# Antibody variants against a Pseudovibrio PilZ domain-containing protein

The target is a PilZ domain-containing protein from Pseudovibrio: MSESDSATETSERRRVRRRRTLKEGRIVFASQSMVFDCVIRDLSDFGARLKMETTIDIPDEFTLYLVHLRQRVQTEVRWRTADTLGVEFVGEKETVSSLMKI

The starting antibody Fv, with each chain numbered sequentially: VH: QVQLVESGGGVVRPGRSLRLSCAASGFTFSKYAMNWVRQAPGKGLEWVAYINARGTHKYYRDSVKGRFTISRDDSKNTLYLQMNSLRTEDTAVYYCARVGELETPSGPYYRAIDVWGLGTTVTVSS VL: DIVMTQSPLSLSVTPGEPASISCRSSQSLVDFGGLSSLDWYLQKPGHSPQLLIYLVSNRASGVPDRFSGSGSGTEYTLKISRVEAEDVGVYYCMQMRLGSSTFGQGTKLEIK

A model of the two together, with the target as the first chain:
């Protein structure tokens, strides 16, 4: 591989590390009494793929906190596996002023 | 045994109102999100409106926003479409459609329209 | 809105011959998990639509294995390996997103 390919790989490693830092999610429902941690594996304007230990206790509708982005959004589950949810966003993301409530 | 039966269609003049009903049977209606889909004479299918299972999220195609209201009454197992300010271009057969949860061999349980009603005809003409 | 474009709009097939229907989306249907949320419906003459294929390639209950779906990104195909008389009707592709669900124009399949 050439020098430009090597530089591209270094940039890709930094991009991957930044994505991992930004991928913390929290799933909140039941009037904020239930909170589950997840990893945001993919994120778009209209939805996200969320990874967690199990989906069995997660309802089909919940609030998602995008922790490092200081945002939250209502969601509906589009599909689920044992450990992964595909969700669509309901309405727009809201900025949150305190991560304590997440 | 799962069945959706629409009613309330008819012939009306532009500017008038109609309320469509969809009676659900053979399944637990309150667990399912629902759609209205319409089909103009000789034309294809066109999505109209969506309501989630809890009735808290509602969506409409742009051409009906502000004129149509989707709602549900889970105690009567009935989906509704209130259609106000009807136009000639609203002439169609209207279907209610259930969003089911479908298994895949390789992975996710996936949500898609799995059950359609029989349809009810709305004709808007002067 | 995502525009769904089907080709051909009409298809006339000799019984026992294959048929192929194309569906193209104006933007990628690949979602937030690498899945393409693309479904196919059949509306037989005088009937309501029925689910045929979901999530690109999965046959709905009771759908014969001569029906298959494939594709990714913006291009999807429904194939019928050997057309039978009962396959007559209009085939629709669909993408379902909250607030922006859209169907293709439909492909009418007839027997020669």
């Amino acid at each position: 591989m050439s020098e430009s390919d090597s530089a591209t790989e270094t940039s890709e490693r930094r991009r991957v590390r930044r994505r991992r830092t930004l991928k913390e999610g929290r799933i909140v429902f039941a009037s904020q009494s239930m909170v589950f941690d997840c990893v945001i594996r993919d994120l778009s304007d209209f939805g996200a793929r969320l990874k967690m230990e199990t989906t069995i206790d997660i309802p089909d509708e919940f609030t998602l906190y995008l922790v490092h982005l200081r945002q939250r959004v209502q969601t509906e589950v589009r599909w689920r596996t044992a450990d992964t949810l595909g969700v669509e966003f309901v309405g727009e993301k809201e900025t949150v002023s305190s991560l304590m409530k997440i | 045994q799962v069945q959706l039966v629409e009613s309330g269609g008819g012939v009306v003049r532009p500017g008038r109102s109609l309320r469509l009903s969809c009676a659900a049977s053979g399944f637990t209606f309150s667990k399912y999100a629902m759609n209205w889909v319409r089909q103009a004479p000789g034309k294809g299918l066109e999505w109209v409106a969506y309501i989630n299972a809890r009735g808290t999220h509602k969506y409409y195609r742009d051409s009906v926003k502000g004129r149509f209201t989707i709602s549900r009454d889970d105690s009567k197992n009935t989906l509704y479409l209130q259609m106000n300010s009807l136009r000639t271009e609203d002439t169609a057969v209207y279907y209610c459609a259930r969003v089911g949860e479908l298994e895949t061999p390789s992975g996710p349980y996936y949500r898609a329209i799995d059950v359609w009603g029989l349809g009810t005809t709305v004709t808007v003409s002067s | 809105d995502i525009v769904m474009t089907q080709s051909p709009l009409s298809l006339s097939v000799t019984p026992g011959e294959p048929a192929s229907i194309s569906c193209r989306s104006s933007q990628s249907l690949v979602d937030f998990g690498g899945l393409s949320s693309l479904d196919w419906y059949l509306q037989k003459p005088g009937h309501s639509p029925q689910l045929l294929i979901y999530l690109v390639s999965n046959r709905a209950s009771g759908v014969p294995d001569r029906f298959s779906g494939s594709g990714s990104g913006t291009e999807y195909t429904l194939k019928i390996s050997r057309v039978e008389a009962e396959d007559v009707g209009v085939y629709y592709c669909m993408q379902m997103r909250l607030g922006s669900s859209t169907f293709g124009q439909g492909t009418k399949l007839e027997i020669k």

Every complex here is modeled, and every binding outcome is a prediction rather than a measurement.

1. We begin with light-chain Phe32 to Ala, which is computed to be highly unfavorable. In the starting design, this CDR-L1 ring lies against target Phe46, Gly47, Ala48, Arg49, Gly86 and Val87. With only a methyl group there, the antibody cannot be placed reliably on the target, suggesting that the ring helps seat this version of the binder. The start remains our working design.

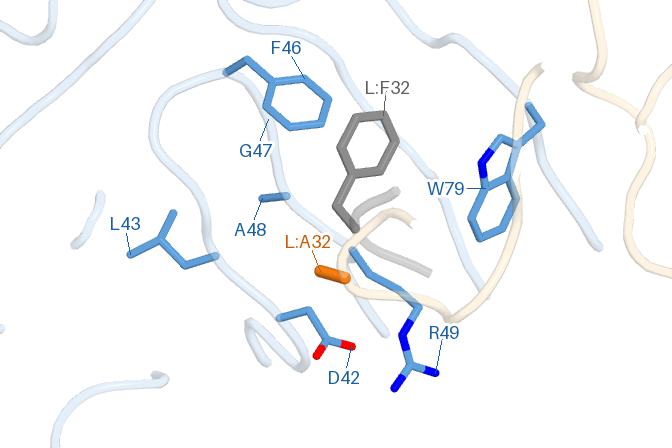
Light-chain Phe32 (gray) to Ala (orange), overlaid on the earlier pose, with target residues including Phe46, Gly47, Ala48 and Arg49 in blue. Here and below, any dashes link polar atoms that lie close in one sampled model; the text counts only contacts that most of the models share.

2. Next is heavy-chain His57 to Ala, a swap expected to hurt badly. This CDR-H2 histidine hydrogen-bonds to target Glu76 and rests against target Val90. Alanine has neither the polar ring nor the reach, which may explain the loss, though the new complex is too uncertain to inspect. We keep histidine.

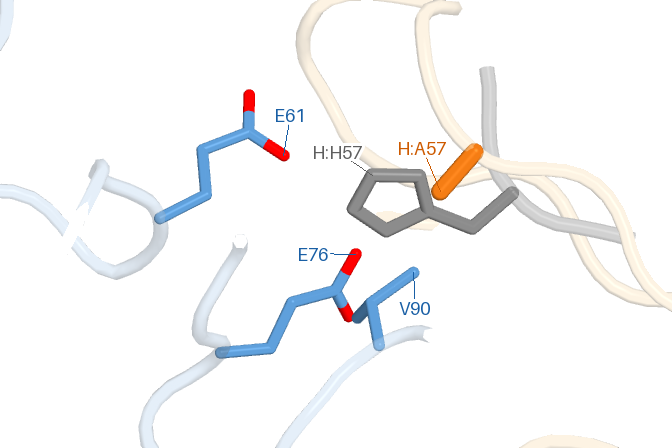
Heavy-chain His57 to Ala, with target Glu61, Glu76 and Val90.

3. For light-chain Arg97 to Ile, the computed effect is strongly unfavorable. The long arginine in CDR-L3 leans on target Phe46. Isoleucine is shorter, branched and uncharged, but without a dependable model of this candidate we cannot say which difference matters. Arginine stays.

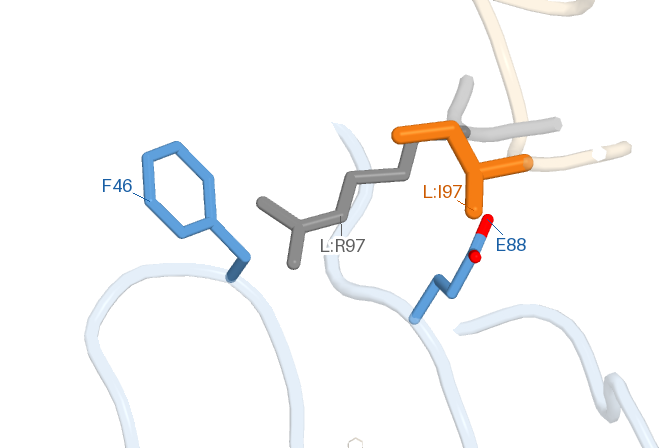
Light-chain Arg97 to Ile, with target Phe46 and Glu88.

4. Changing light-chain Gly33 to Ser is expected to hurt a great deal. The glycine only grazes target Arg49 and Trp79, and the serine candidate has no trustworthy placement, so contacts offer little explanation. Perhaps CDR-L1 needs the backbone freedom of glycine, which we retain.

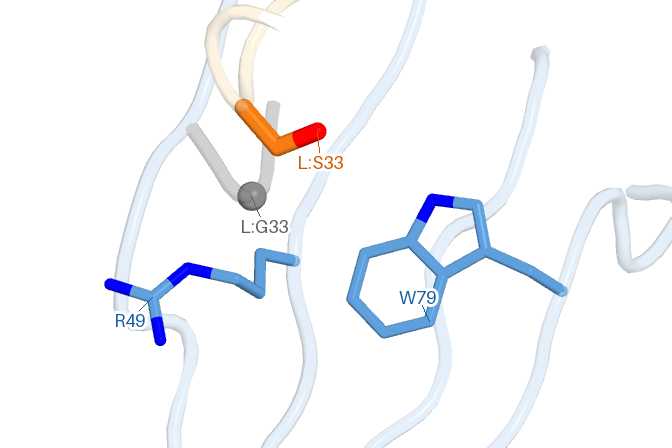
Light-chain Gly33 to Ser, with target Arg49 and Trp79.

5. Now take light-chain Ser37 to Leu, which is computed to be favorable. Serine at this CDR-L1 position scarcely reaches target Arg78, whereas leucine packs against it. Arginine has a hydrocarbon stem beneath its charged tip, so a nonpolar neighbor plausibly suits it. Although light-chain Arg97 loses contact with target Phe46, this candidate becomes the working design.

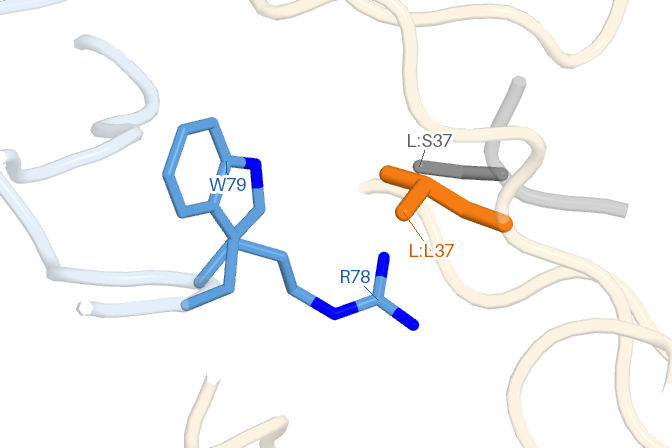
Light-chain Ser37 to Leu, with target Arg78 and Trp79.

6. Heavy-chain Asn52 to Arg is expected to hurt severely. The CDR-H2 asparagine touches and hydrogen-bonds to target Glu61. Arginine forms salt bridges with target Glu61 and Glu76, reaches Val90 and bonds to the Thr75 backbone. That sounds attractive, but heavy-chain His57 loses its hydrogen bond to target Glu76. The larger residue may disrupt a polar network that already fits, and we stay with asparagine.

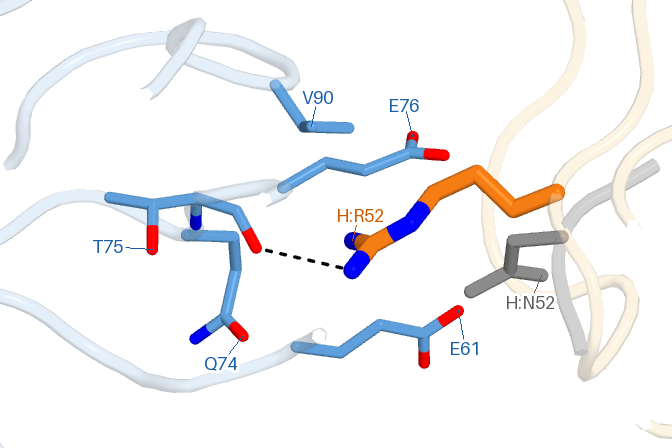
Heavy-chain Asn52 to Arg, with target Glu61, Thr75, Glu76 and Val90.

7. We return to light-chain Phe32 to Ala, now alongside light-chain Leu37, and it is computed to be highly favorable. In this working design, the ring contacts only target Gly47 and Ala48. Alanine sits against target Asp42 and Ala48, and light-chain Arg97 regains target Phe46. Only the leucine distinguishes this candidate from the first, so it seems to reposition the loop until a small residue fits better than a ring. We carry both swaps forward.

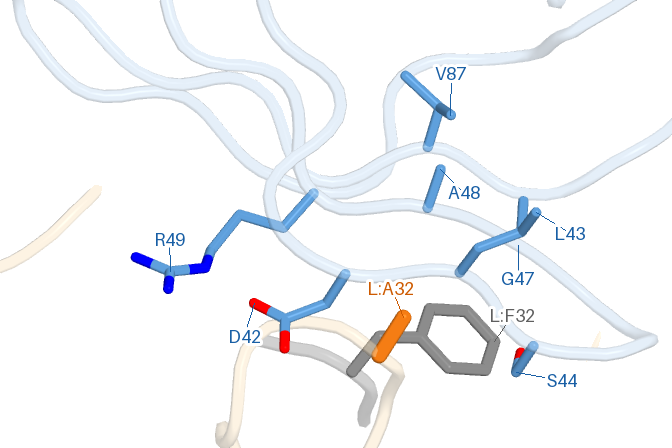
Light-chain Phe32 to Ala, with target Asp42, Gly47, Ala48 and their neighbors.

8. With heavy-chain Pro108 to Asp, predicted binding is essentially unchanged. The CDR-H3 proline lies against target Trp79 and Thr81, and aspartate keeps only Thr81. Meanwhile, heavy-chain Tyr109 settles against target Arg80, possibly offsetting the lost tryptophan contact. The swap is not adopted.

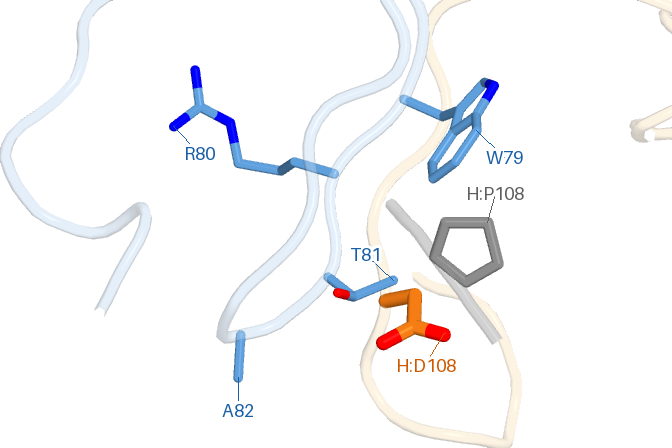
Heavy-chain Pro108 to Asp, with target Trp79, Arg80, Thr81 and Ala82.

9. At the same position, heavy-chain Pro108 to Ile is expected to help. Isoleucine gives up target Thr81 but holds Trp79, which heavy-chain Tyr110 now touches too. Heavy-chain His57 adds packing against target Glu76, while light-chain Leu98 loses its backbone hydrogen bond to target Glu88. Better nonpolar coverage of the tryptophan is a reasonable explanation, and would fit the lack of gain from aspartate. This is our new working design.

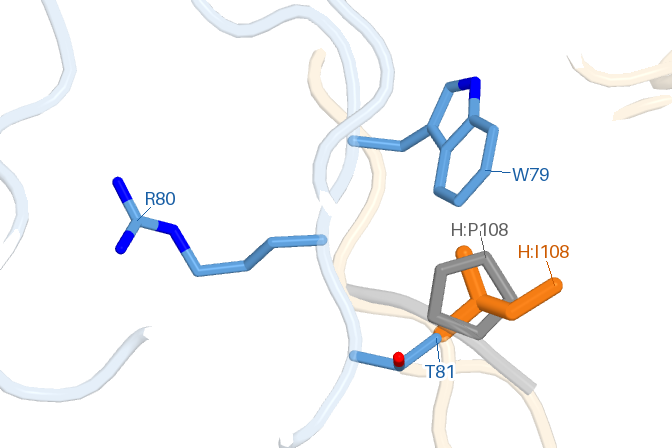
Heavy-chain Pro108 to Ile, with target Trp79, Arg80 and Thr81.

10. Heavy-chain Tyr109 to Asp is computed to be about neutral. Both residues make the same backbone-to-backbone hydrogen bond with target Arg80, and the added negative charge yields no salt bridge. Heavy-chain His57 and Tyr110 lose packing, and heavy-chain Arg111 approaches the like charge of target Arg80, with little net effect. The backbone may be what counts here. We leave the tyrosine in place.

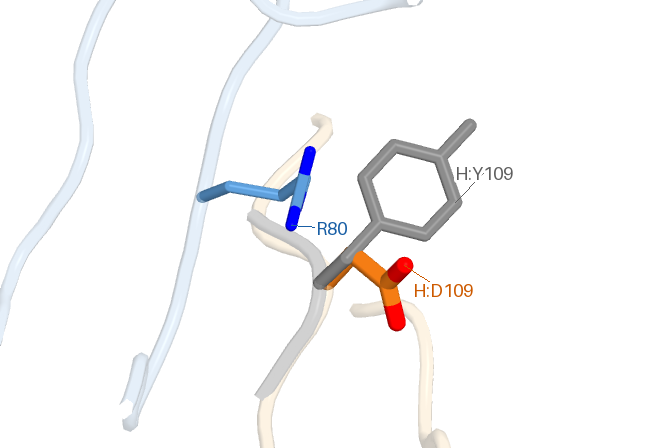
Heavy-chain Tyr109 to Asp beside target Arg80, with the earlier binder overlaid on the new pose.

11. The swap of light-chain Gly33 to Arg is computed to be unfavorable. Where glycine hardly meets the target, arginine contacts target Phe46 and Val87, forms a salt bridge with Glu88 and makes a backbone hydrogen bond to Trp79. It also brings positive charge near target Arg78, while heavy-chain Ala53, His57 and Tyr110 lose contacts. Repulsion may contribute, but uncharged serine also fares poorly, so a need for glycine's size or flexibility better fits both results. Glycine stays.

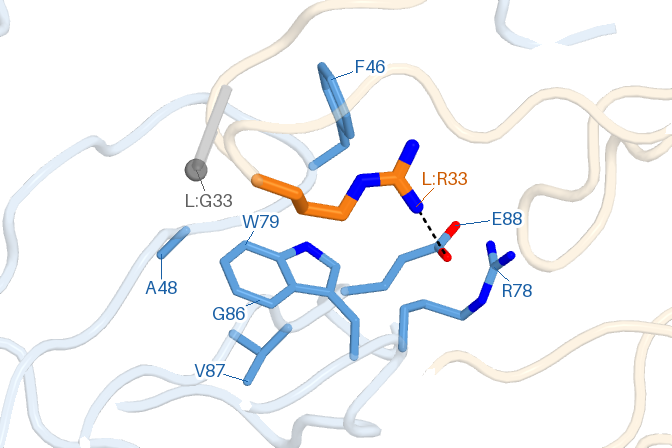
Light-chain Gly33 to Arg among target Phe46, Arg78, Trp79, Val87 and Glu88, with the earlier binder overlaid on the new pose.

12. Light-chain Arg97 to Lys is expected neither to help nor to hurt. Lysine preserves the charge but only brushes target Phe46 and Glu88, where arginine lies against Phe46. Light-chain Leu98 recovers its backbone bond to target Glu88, perhaps in compensation. The working design stands.

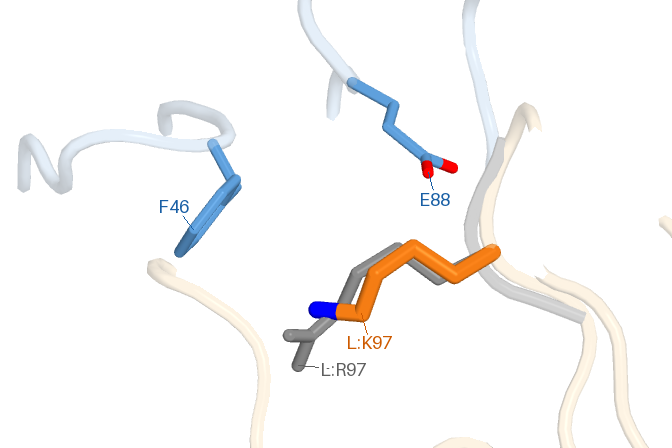
Light-chain Arg97 to Lys, with target Phe46 and Glu88.

13. Turning to heavy-chain Arg111 to Ser, we find a swap that is expected to hurt. Serine preserves this CDR-H3 position's backbone bonds and packing with target Arg78, and even adds a hydrogen bond to that residue's backbone. However, the arginine's bond to the backbone of target Val77 disappears, as does heavy-chain His57 packing against target Glu76. Arginine's reach probably matters, and the returning bond from light-chain Leu98 to target Glu88 seems not to compensate. We keep arginine.

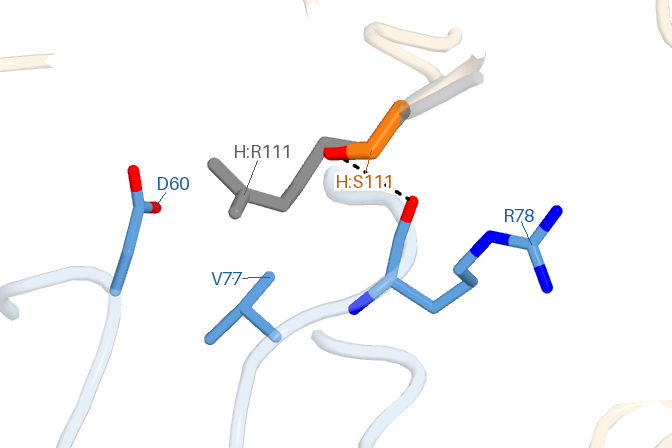
Heavy-chain Arg111 to Ser, with target Asp60, Val77 and Arg78.

14. Heavy-chain Tyr109 to Arg makes little computed difference. The backbone bond with target Arg80 persists, and the new side chain lies against Arg80 at the price of pairing like charges. Among other gains and losses, heavy-chain Arg111 forms a salt bridge with target Glu76 and light-chain Ala32 leaves target Asp42. Aromatic, acidic and basic residues now rank alike here, supporting a mainly backbone role. Tyrosine remains.

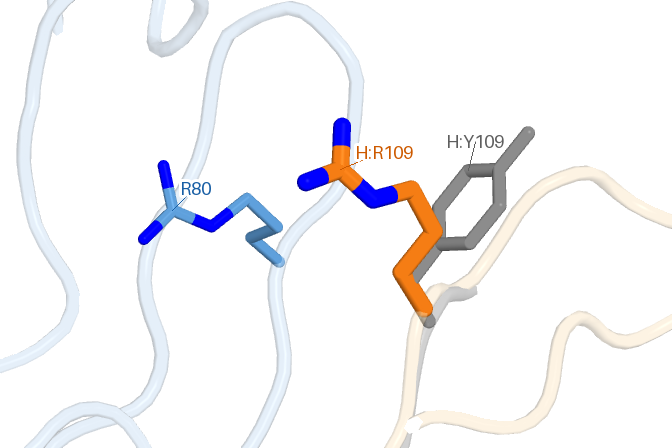
Heavy-chain Tyr109 to Arg, with target Arg80.

15. For light-chain Arg97 to Phe, the prediction is roughly level with the working design, which we keep. The ring gives up arginine's contact with target Phe46 and merely skims target Arg78 and Glu88. Light-chain Ala32 trades target Asp42 for Gly47, and light-chain Leu98 again bonds to target Glu88. Neither the charge nor the Phe46 contact appears essential here. The isoleucine result may reflect its branching or the earlier background.

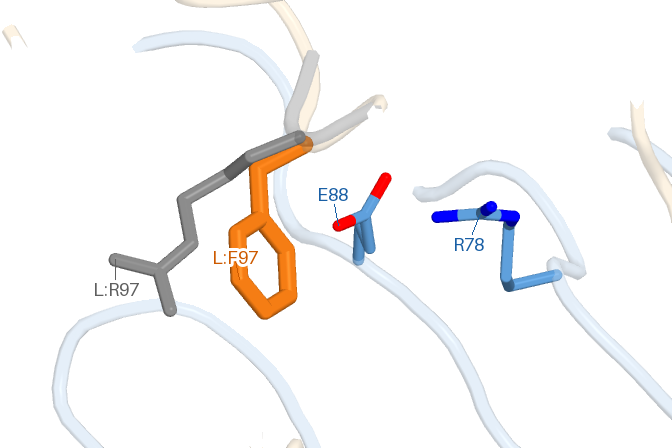
Light-chain Arg97 to Phe near target Arg78 and Glu88, with the earlier binder overlaid on the new pose.

16. Changing heavy-chain Tyr110 to His is computed to be unfavorable. This CDR-H3 tyrosine hydrogen-bonds to target Arg78 and covers both Arg78 and Trp79, while the smaller histidine hardly reaches either. Light-chain Ala32, Met96 and Arg97 also lose packing, though heavy-chain Ile108 and Arg111 gain contacts. The likely cost is a looser fit around that target pair, and we keep tyrosine.

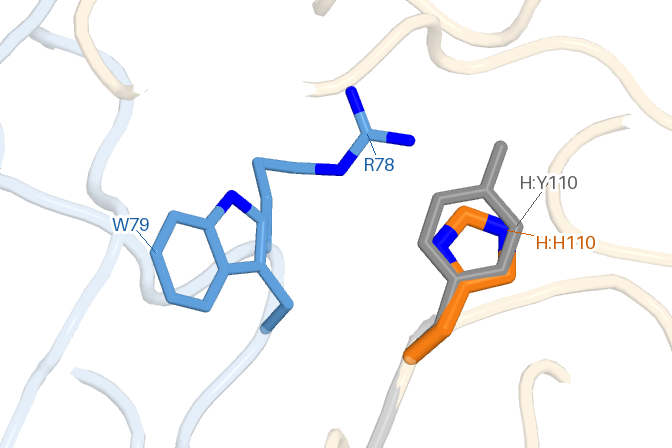
Heavy-chain Tyr110 to His, with target Arg78 and Trp79.

17. Light-chain Leu35 to Gln is expected to leave binding much as it is. Both side chains rest against target Trp79, so this CDR-L1 position seems to accept a polar residue of similar size. Light-chain Ala32 and Arg97 lose packing, while light-chain Leu98 regains its bond to target Glu88. We retain leucine.

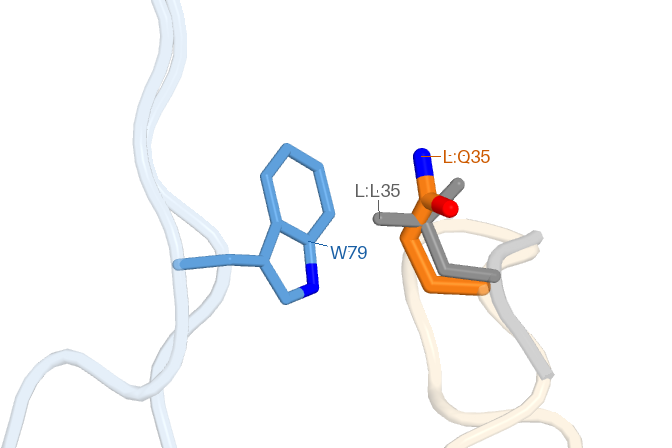
Light-chain Leu35 to Gln beside target Trp79, with the earlier binder overlaid on the new pose.

The best design overall is candidate 9, which combines light-chain Ser37 to Leu, light-chain Phe32 to Ala and heavy-chain Pro108 to Ile. Its interface is confidently modeled, and its predicted binding is far better than that of the start: VH: QVQLVESGGGVVRPGRSLRLSCAASGFTFSKYAMNWVRQAPGKGLEWVAYINARGTHKYYRDSVKGRFTISRDDSKNTLYLQMNSLRTEDTAVYYCARVGELETPSGIYYRAIDVWGLGTTVTVSS VL: DIVMTQSPLSLSVTPGEPASISCRSSQSLVDAGGLSLLDWYLQKPGHSPQLLIYLVSNRASGVPDRFSGSGSGTEYTLKISRVEAEDVGVYYCMQMRLGSSTFGQGTKLEIK

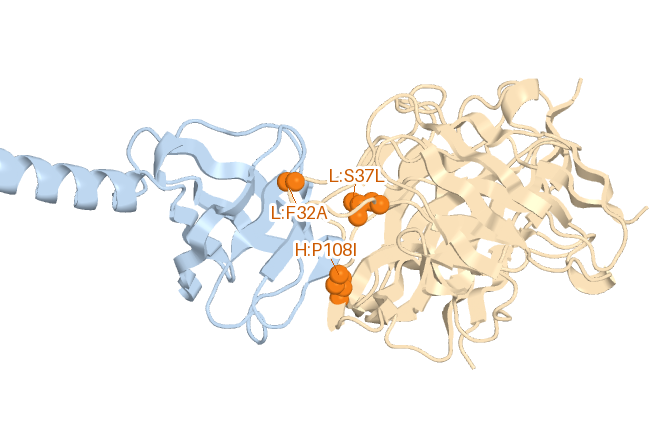
The whole final complex, with the target pale blue, the binder pale orange and side chains that differ from the start as orange spheres.

So what does this target want? The predictions favor a close fit around the target strand carrying Arg78 and Trp79. That means nonpolar side chains at light-chain Leu37 and heavy-chain Ile108, a large hydrogen-bonding ring at heavy-chain Tyr110, and the long reach of heavy-chain Arg111. Beside target Glu61 and Glu76, they favor retaining the polar heavy-chain Asn52 and His57, whose neighbors Tyr50 and Arg54 also make contact but are untested. Light-chain position 33 does best as glycine, and alanine is preferred at light-chain position 32 once Leu37 is present.

Heavy-chain position 109 and light-chain positions 35 and 97 tolerate the substitutions tried in the final background. The predictions argue against shrinking heavy-chain His57, Tyr110 or Arg111, and against putting arginine at heavy-chain position 52 or light-chain position 33, even though it adds salt bridges. They also favor judging each swap alongside its neighbors, because a single nearby change can reverse its computed effect.